# Designing a nanobody against a P-II nitrogen regulator

The target was a bacterial P-II family nitrogen regulator: MNDKRHTDQSIPREACKLITCILPDDGTEKKLIRALRDEMQITRANSTSCLGMGILAEVRTKSGELQLPEPTLIRKVDVVVSESDADELYDYIYEKARIGRPEGGAIWLGALTFASPFTLPVGVPVEEKQ

The starting binder was a nanobody: QVQLVQSGGGLVQAGGSLRLSCAASVRLDDLIDIGWYRQAPGKQRELVADIYKSGNTDYADSGKGRFTISRDNAKNTVYLQMNRLKPEDTAVYYCHAHRRGARTSSAWGQGTQVTVSS

The two are predicted to dock like this:
Amino acid sequence: MNDKRHTDQSIPREACKLITCILPDDGTEKKLIRALRDEMQITRANSTSCLGMGILAEVRTKSGELQLPEPTLIRKVDVVVSESDADELYDYIYEKARIGRPEGGAIWLGALTFASPFTLPVGVPVEEKQ
Amino acid sequence: QVQLVQSGGGLVQAGGSLRLSCAASVRLDDLIDIGWYRQAPGKQRELVADIYKSGNTDYADSGKGRFTISRDNAKNTVYLQMNRLKPEDTAVYYCHAHRRGARTSSAWGQGTQVTVSS
């Protein structure tokens, strides 16, 4: 007969939100990441470059042949944030990255079922332990 | 709500200089950042310069090396020094700031016209 109390260890988890935005490859992403890290002390932010398909526009050559746009480099930024901070940070990113401008990209906010919590840096005292 | 009151601007010949000022209704240390955007006729509004609470700065390439943003915390005021002005710098310049802790966190100044004649 197994004692269920011996398996009380659990992987840390908390409810968090994920903010993701798609930005033009014009330096906006680098400035945003720097502001998040250096000015707001948000360290769960990362970015990647990827190819986005532009809107397929009917652009024709002088001979009338369809000319397709090239795939375009875009930047994707992901930020994991607490539920309590998510709405304020979403608004800040929208404004700071100027997403509402023409061709400014997109932003969305989603729930994460689980995320590991932010923990104190190593060496910071934790007064209360079980 | 943060209020931003701009001053400076006007008409200047190419090669000249102007200094723009933006006074905030709150302490600059209560802002995440404050700086300038500009919008020329027929163009989208673009960043010119931005300064953060930390003192770090961002500059757009178009004014790099010619424009300098600075602040005076005692006066709750930021300045944009624009040197070696060119006709393509002609635009309406808007002060803009983000305040931490507000749901809609930004404010805009009223705008000031800068016109650079050749």
């Amino acid at each position: 007969m197994n004692d269920k109390r011996h398996t009380d260890q659990s992987i840390p988890r908390e409810a968090c939100k994920l903010i993701t935005c798609i930005l033009p490859d014009d330096g906006t992403e680098k400035k945003l990441i720097r502001a998040l890290r250096d000015e707001m002390q948000i360290t769960r932010a990362n970015s990647t470059s990827c190819l986005g398909m532009g809107i397929l526009a009917e652009v024709r050559t002088k001979s009338g042949e369809l000319q397709l746009p090239e795939p375009t480099l875009i930047r994707k930024v992901d930020v994991v944030v607490s539920e309590s901070d998510a709405d304020e940070l979403y608004d800040y990113i929208y404004e700071k990255a100027r997403i509402g401008r023409p061709e400014g990209g997109a932003i969305w906010l989603g729930a994460l079922t689980f995320a590991s919590p932010f923990t104190l840096p190593v060496g910071v005292p934790v007064e209360e332990k079980q | 709500q943060v209020q931003l009151v701009q001053s400076g601007g006007g008409l200047v010949q190419a090669g000249g200089s102007l200094r723009l000022s933006c006074a905030a209704s709150v302490r600059l240390d209560d802002l995440i950042d404050i700086g300038w955007y500009r919008q020329a006729p027929g163009k989208q509004r673009e960043l010119v310069a931005d300064i953060y609470k930390s003192g770090n700065t961002d500059y757009a390439d178009s004014g790099k090396g010619r424009f300098t943003i600075s602040r005076d915390n005692a006066k709750n005021t930021v300045y944009l020094q624009m040197n070696r002005l060119k006709p393509e710098d002609t635009a309406v310049y808007y002060c803009h700031a983000h305040r931490r802790g507000a749901r809609t966190s930004s404010a805009w100044g009223q705008g000031t016209q800068v016109t650079v004649s050749s």

Numbering is sequential along each chain. All structures and binding changes described here were predicted by computation, not observed in experiments.

The nanobody lay across a largely helical, highly charged surface. Its Asp33 (CDR1) and Asp50 (CDR2) formed salt bridges with target Lys96, which also hydrogen-bonded to binder Tyr52. Binder Ser54 and Asn56 hydrogen-bonded to target Glu39, and binder Ile32 rested on target Met40 and Tyr92. CDR3 covered an acidic stretch from target Asp87 to Glu95. Each design was made from, and compared with, the best one so far, called the template.

Design 1. H98I+R100K+S105T, all in CDR3, ranked higher and became the template. Ile98 lay against target Tyr92, Glu95 and Lys96, as histidine had. Lys100 settled against target Glu88, which arginine had only grazed, while Thr105 lost serine's hydrogen bond to target Glu95. Binder Thr104 gained contact with target Asp91. Better packing may have outweighed the lost bond, but no single change could be credited.

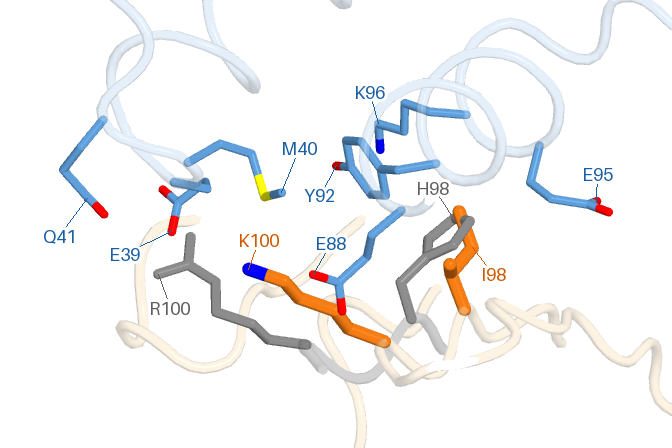
H98I and R100K near target Glu88, Tyr92, Glu95 and Lys96, with old side chains gray, new ones orange and target residues blue. Dashes in these pictures mark polar contacts in a single prediction; the text counts only contacts that most of the models share.

Design 2. D33K+K100T+T104R ranked far lower, with no reliable placement on the target. In the template, Asp33 bonded to target Tyr92 and Lys96, while Lys100 and Thr104 touched target Glu88 and Asp91, respectively. Reversing the charge at position 33 plausibly turned a salt bridge into repulsion.

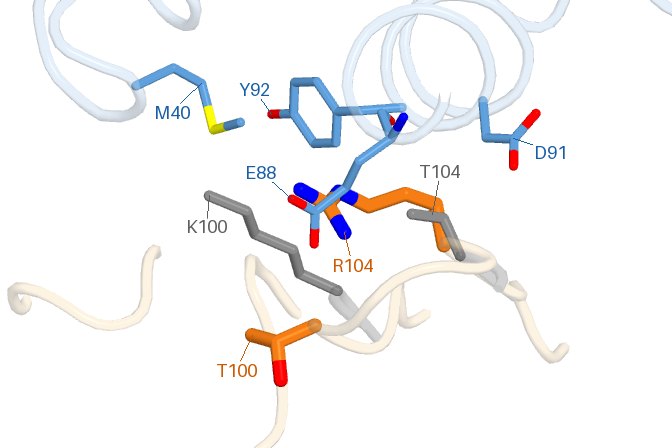
T104R and K100T overlaid on the template's pose, near target Glu88, Asp91 and Tyr92.

Design 3. S54I+K100H+G101N was predicted to weaken binding greatly, and its pose was uncertain. Isoleucine lacks the hydroxyl that Ser54 offered target Glu39. Histidine, shorter than lysine and mostly neutral, may have been a poorer neighbor for target Glu88, which binder Gly101 had only brushed.

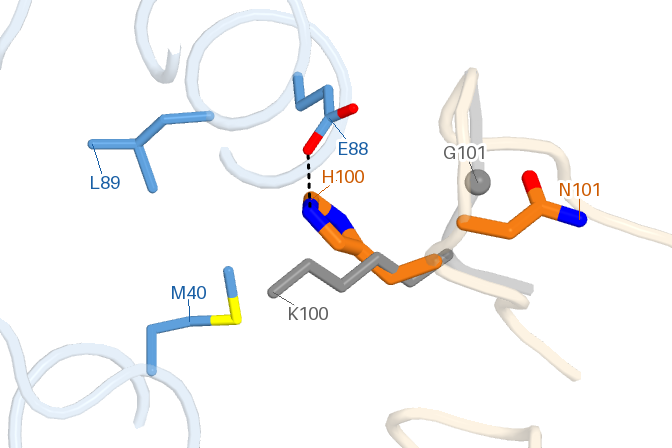
K100H and G101N near target Met40, Glu88 and Leu89.

Design 4. For I32E+S54N, the predicted effect was strongly negative, and no dependable complex emerged. Ile32 had leaned on target Tyr92, so glutamate probably put a charge where a nonpolar group fitted better. Asparagine can hydrogen-bond, but may not have matched Ser54's geometry at target Glu39.

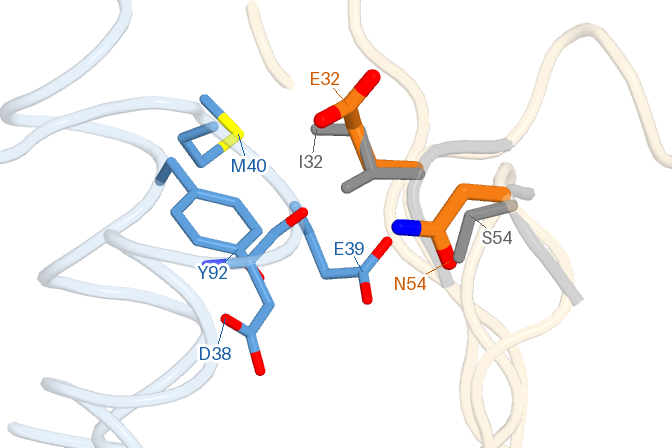
I32E and S54N overlaid on the template's pose, near target Glu39, Met40 and Tyr92.

Design 5. Y52L+Y59H, in CDR2, underperformed badly in silico. Tyr52 had covered target Ala35, Glu39 and Lys96 and hydrogen-bonded to the lysine, whereas leucine kept only the Glu39 contact. Position 59 lost its faint touch on target Lys31. Binder Asp33 and Asn56 each lost a hydrogen bond too, and new backbone bonds from binder Lys53 and Ser54 to target Glu39 apparently did not compensate.

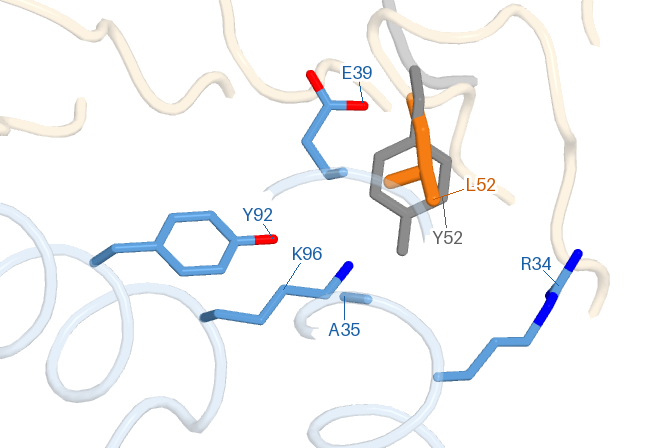
Y52L near target Ala35, Glu39 and Lys96.

Design 6. T57S+D58Q+Y59G ranked lower. Asp58's salt bridge with target Arg34 gave way to a glutamine that rested against target Lys31 and Arg34 and hydrogen-bonded to the Lys31 backbone. Neither Ser57 nor Gly59 engaged the target steadily. This basic patch may prefer a charged partner, although glycine could also have loosened CDR2.

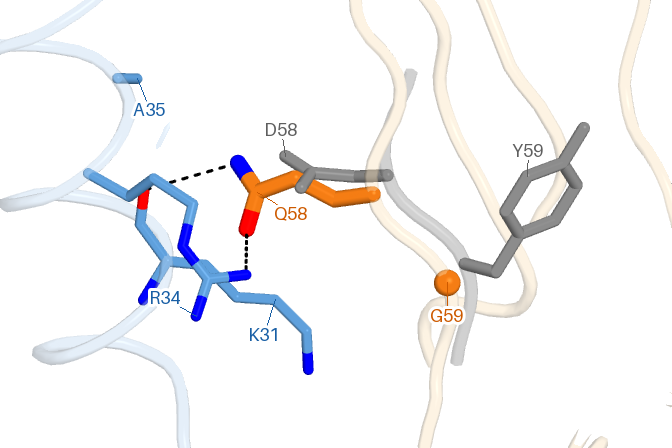
D58Q and Y59G near target Lys31, Arg34 and Ala35.

Design 7. D33G+G101R+S106K was predicted to diminish binding sharply, and the binder could not be placed with confidence. Glycine removed the carboxylate that had held target Tyr92 and Lys96. Long, positive side chains replaced Gly101, beside target Glu88, and Ser106, which had hydrogen-bonded to target Glu95. Adding positive charge near these acids did not rescue the combination.

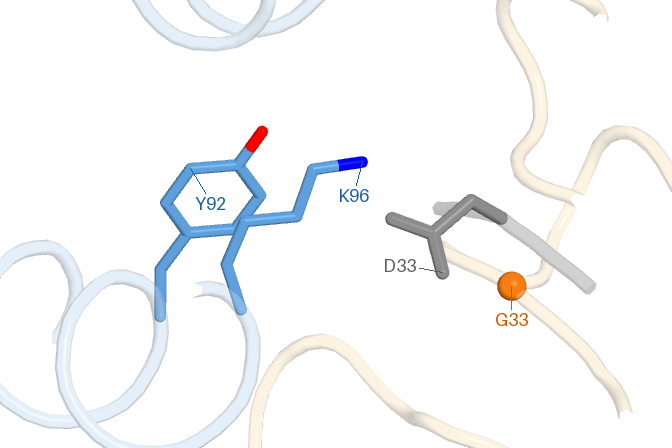
D33G near target Tyr92 and Lys96.

Design 8. I98K+T104R ranked far lower and gave no trustworthy pose. Ile98 had nestled among target Tyr92, Glu95 and Lys96, where lysine might have been partly buried beside a like charge. Arginine looked complementary to target Asp91, which Thr104 had touched, but may have fitted that spot poorly.

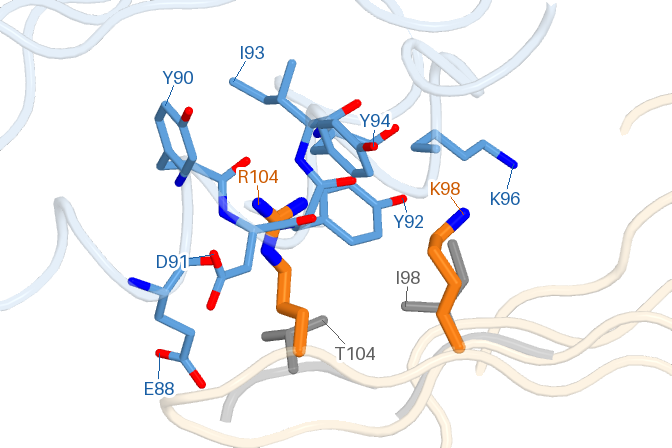
T104R and I98K overlaid on the template's pose, near target Asp91, Tyr92 and Lys96.

Design 9. S54P+T104R had a strongly negative predicted effect, leaving the pose unresolved. Proline removed the hydroxyl bonded to target Glu39 and may have distorted CDR2. Arginine again replaced the threonine beside target Asp91, but with another change alongside it, its share of the loss was unknown.

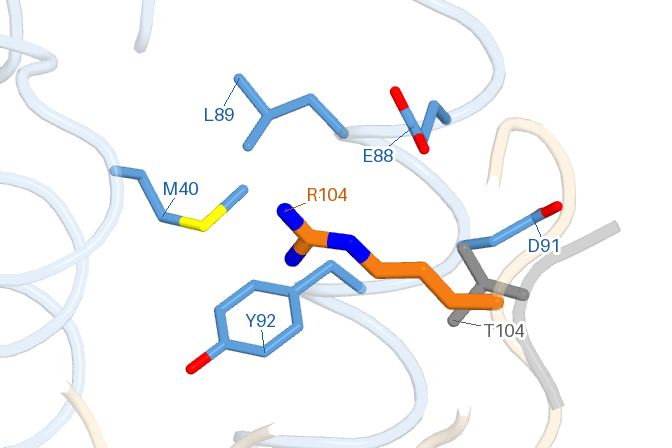
T104R overlaid on the template's pose, near target Glu88, Asp91 and Tyr92.

Design 10. D50W+D58E+S106W underperformed by a wide margin in silico, with no convincing pose. Tryptophans replaced Asp50, the salt-bridge partner of target Lys96, and Ser106, the hydrogen-bond partner of target Glu95. Their bulk probably crowded these polar sites. Glu58 kept the charge that had paired with target Arg34, on a longer side chain.

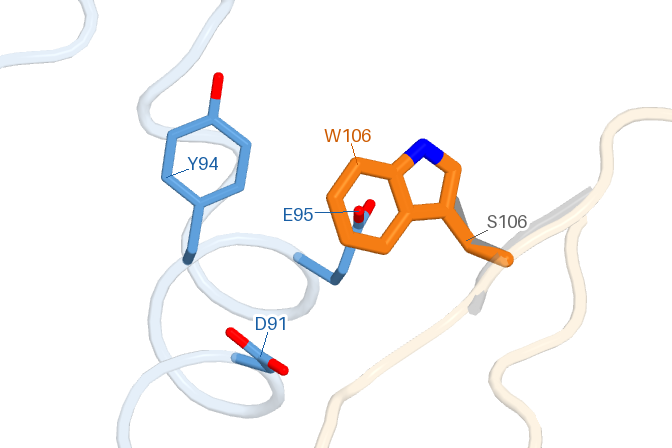
S106W overlaid on the template's pose, near target Asp91, Tyr94 and Glu95.

Design 11. D30S+R99Y+T104F was predicted to strengthen binding and became the template. Where threonine had touched only target Asp91, Phe104 spread across Glu88, Asp91 and Tyr92. Binder Lys100 and Arg103 gained salt bridges with target Glu88 and Asp91, respectively, though some contacts lapsed, including binder Asp33's hydrogen bond to target Tyr92. Positions 30 and 99 had no lasting target contact before or after. The ring's broader packing was therefore a plausible cause, but indirect effects remained possible.

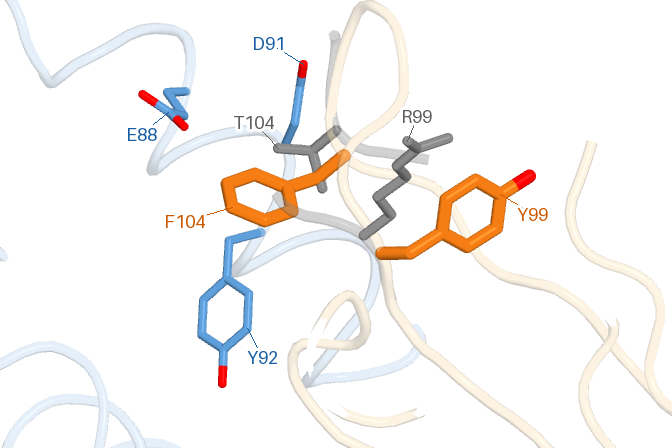
T104F and R99Y, shown with target Glu88, Asp91 and Tyr92.

Design 12. I32M+D33E, in CDR1, outperformed the template in silico and replaced it. Met32 kept isoleucine's contact with target Tyr92 and also reached Glu39 and Met40. Glu33 preserved the salt bridge with target Lys96, lay against that lysine and restored the hydrogen bond to target Tyr92. The pair seemed to benefit from similar chemistry with longer reach.

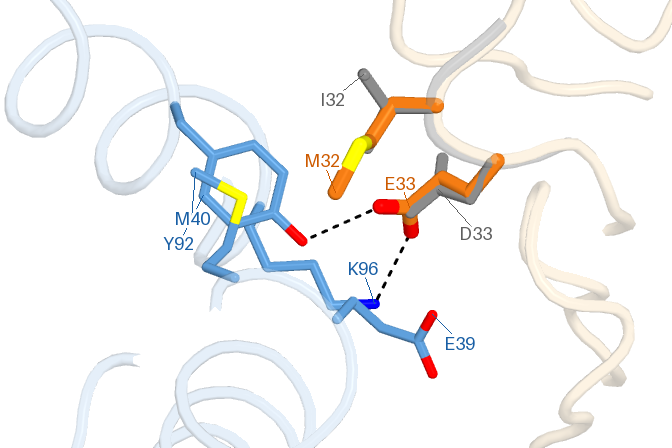
I32M and D33E near target Glu39, Met40, Tyr92 and Lys96.

Design 13. Y52F+S54G+R103F was predicted to weaken binding severely, and no reliable pose was found. The changes stripped away Tyr52's hydroxyl at target Lys96, Ser54's hydroxyl at target Glu39 and Arg103's charge at target Asp91. Keeping a ring at position 52 was apparently not enough to offset these polar losses.

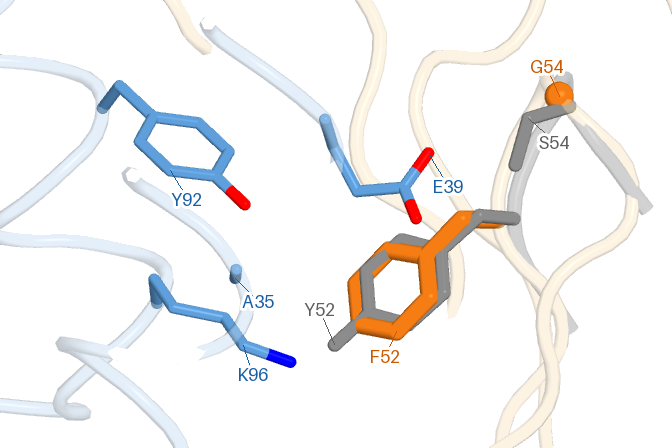
Y52F and S54G overlaid on the template's pose, near target Ala35, Glu39 and Lys96.

Design 14. M32D+R103N ranked far lower, with its placement in doubt. Met32 had contacted target Glu39, Met40 and Tyr92, where a short acid would likely pack poorly and be repelled by the glutamate. Neutral Asn103 could not reproduce the salt bridge with target Asp91.

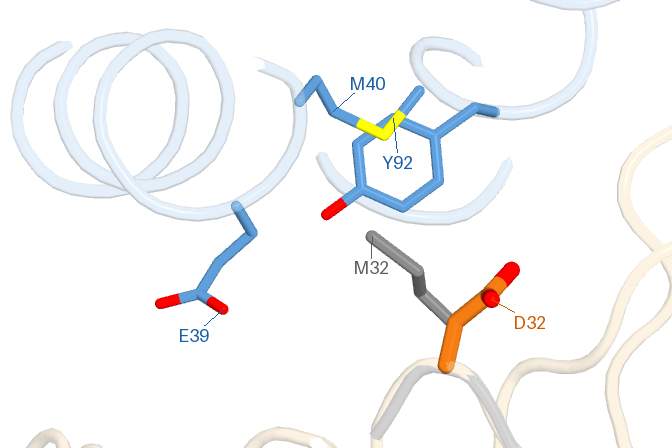
M32D overlaid on the template's pose, near target Glu39, Met40 and Tyr92.

Design 15. The predicted effect of E33Y+Y59F+R103K was strongly negative, and the binder shifted. Tyr33 touched target Tyr92 but lost glutamate's bonds to it and to target Lys96. Position 59 lost a backbone hydrogen bond to target Lys31, and Lys103 met target Ser84 instead of pairing with Asp91. New contacts, including a salt bridge from binder Lys100 to target Asp85, seemingly could not replace these anchors.

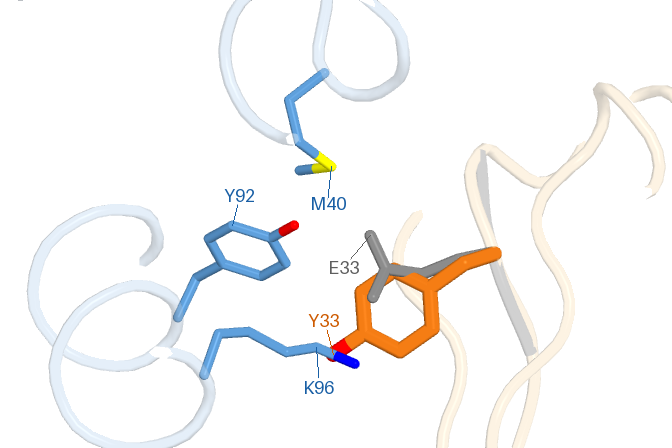
E33Y near target Met40, Tyr92 and Lys96, with the template overlaid on the new pose.

Design 16. Y52Q+D58Y+F104M was predicted to diminish binding. Gln52 kept contact with target Glu39 but lost Ala35 and Lys96, and Tyr58 only skimmed target Arg34, where aspartate had made a salt bridge. Binder Met32, Glu33 and Ile98 also lost contacts. Met104 touched the same target residues as phenylalanine, which suggested that the CDR2 changes cost more.

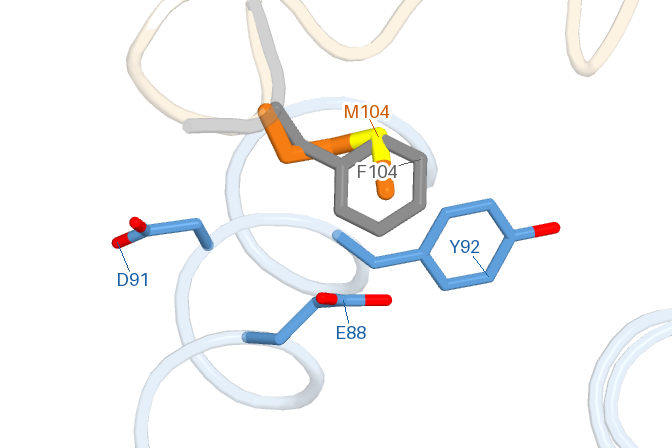
F104M near target Glu88, Asp91 and Tyr92.

Design 12 was the best overall, ranking far higher than the start, with a confidently predicted interface. It carried D30S+I32M+D33E+H98I+R99Y+R100K+T104F+S105T.

Its sequence was: QVQLVQSGGGLVQAGGSLRLSCAASVRLDSLMEIGWYRQAPGKQRELVADIYKSGNTDYADSGKGRFTISRDNAKNTVYLQMNRLKPEDTAVYYCHAIYKGARFTSAWGQGTQVTVSS

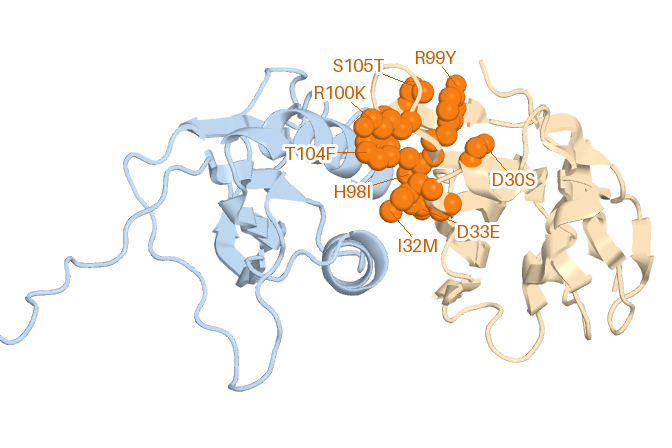
The final complex, with the target pale blue, the binder pale orange and side chains that differ from the start as orange spheres.

Because changes always came in groups, the preferences at individual positions are inferences. The predictions favored nonpolar binder side chains around target Tyr92, namely Met32, Ile98 and Phe104. Around target Lys96, they favored the binder's acids Glu33 and Asp50, together with the ring and hydroxyl of its Tyr52. Further out, they favored matched charges: binder Asp58 with target Arg34, binder Lys100 with target Glu88, and binder Arg103 with target Asp91. Small hydroxyl-bearing residues at binder positions 54 and 106 suited target Glu39 and Glu95.

In the binder, the predictions argued against an acid at 32, lysine at 98, arginine at 104, bulk at 50 or 106, loss of the acid at 33 or 58, and replacement of Tyr52, Ser54 or Arg103. Although this surface carries many acids, they favored a nonpolar core with well-placed polar partners over simply adding positive charge.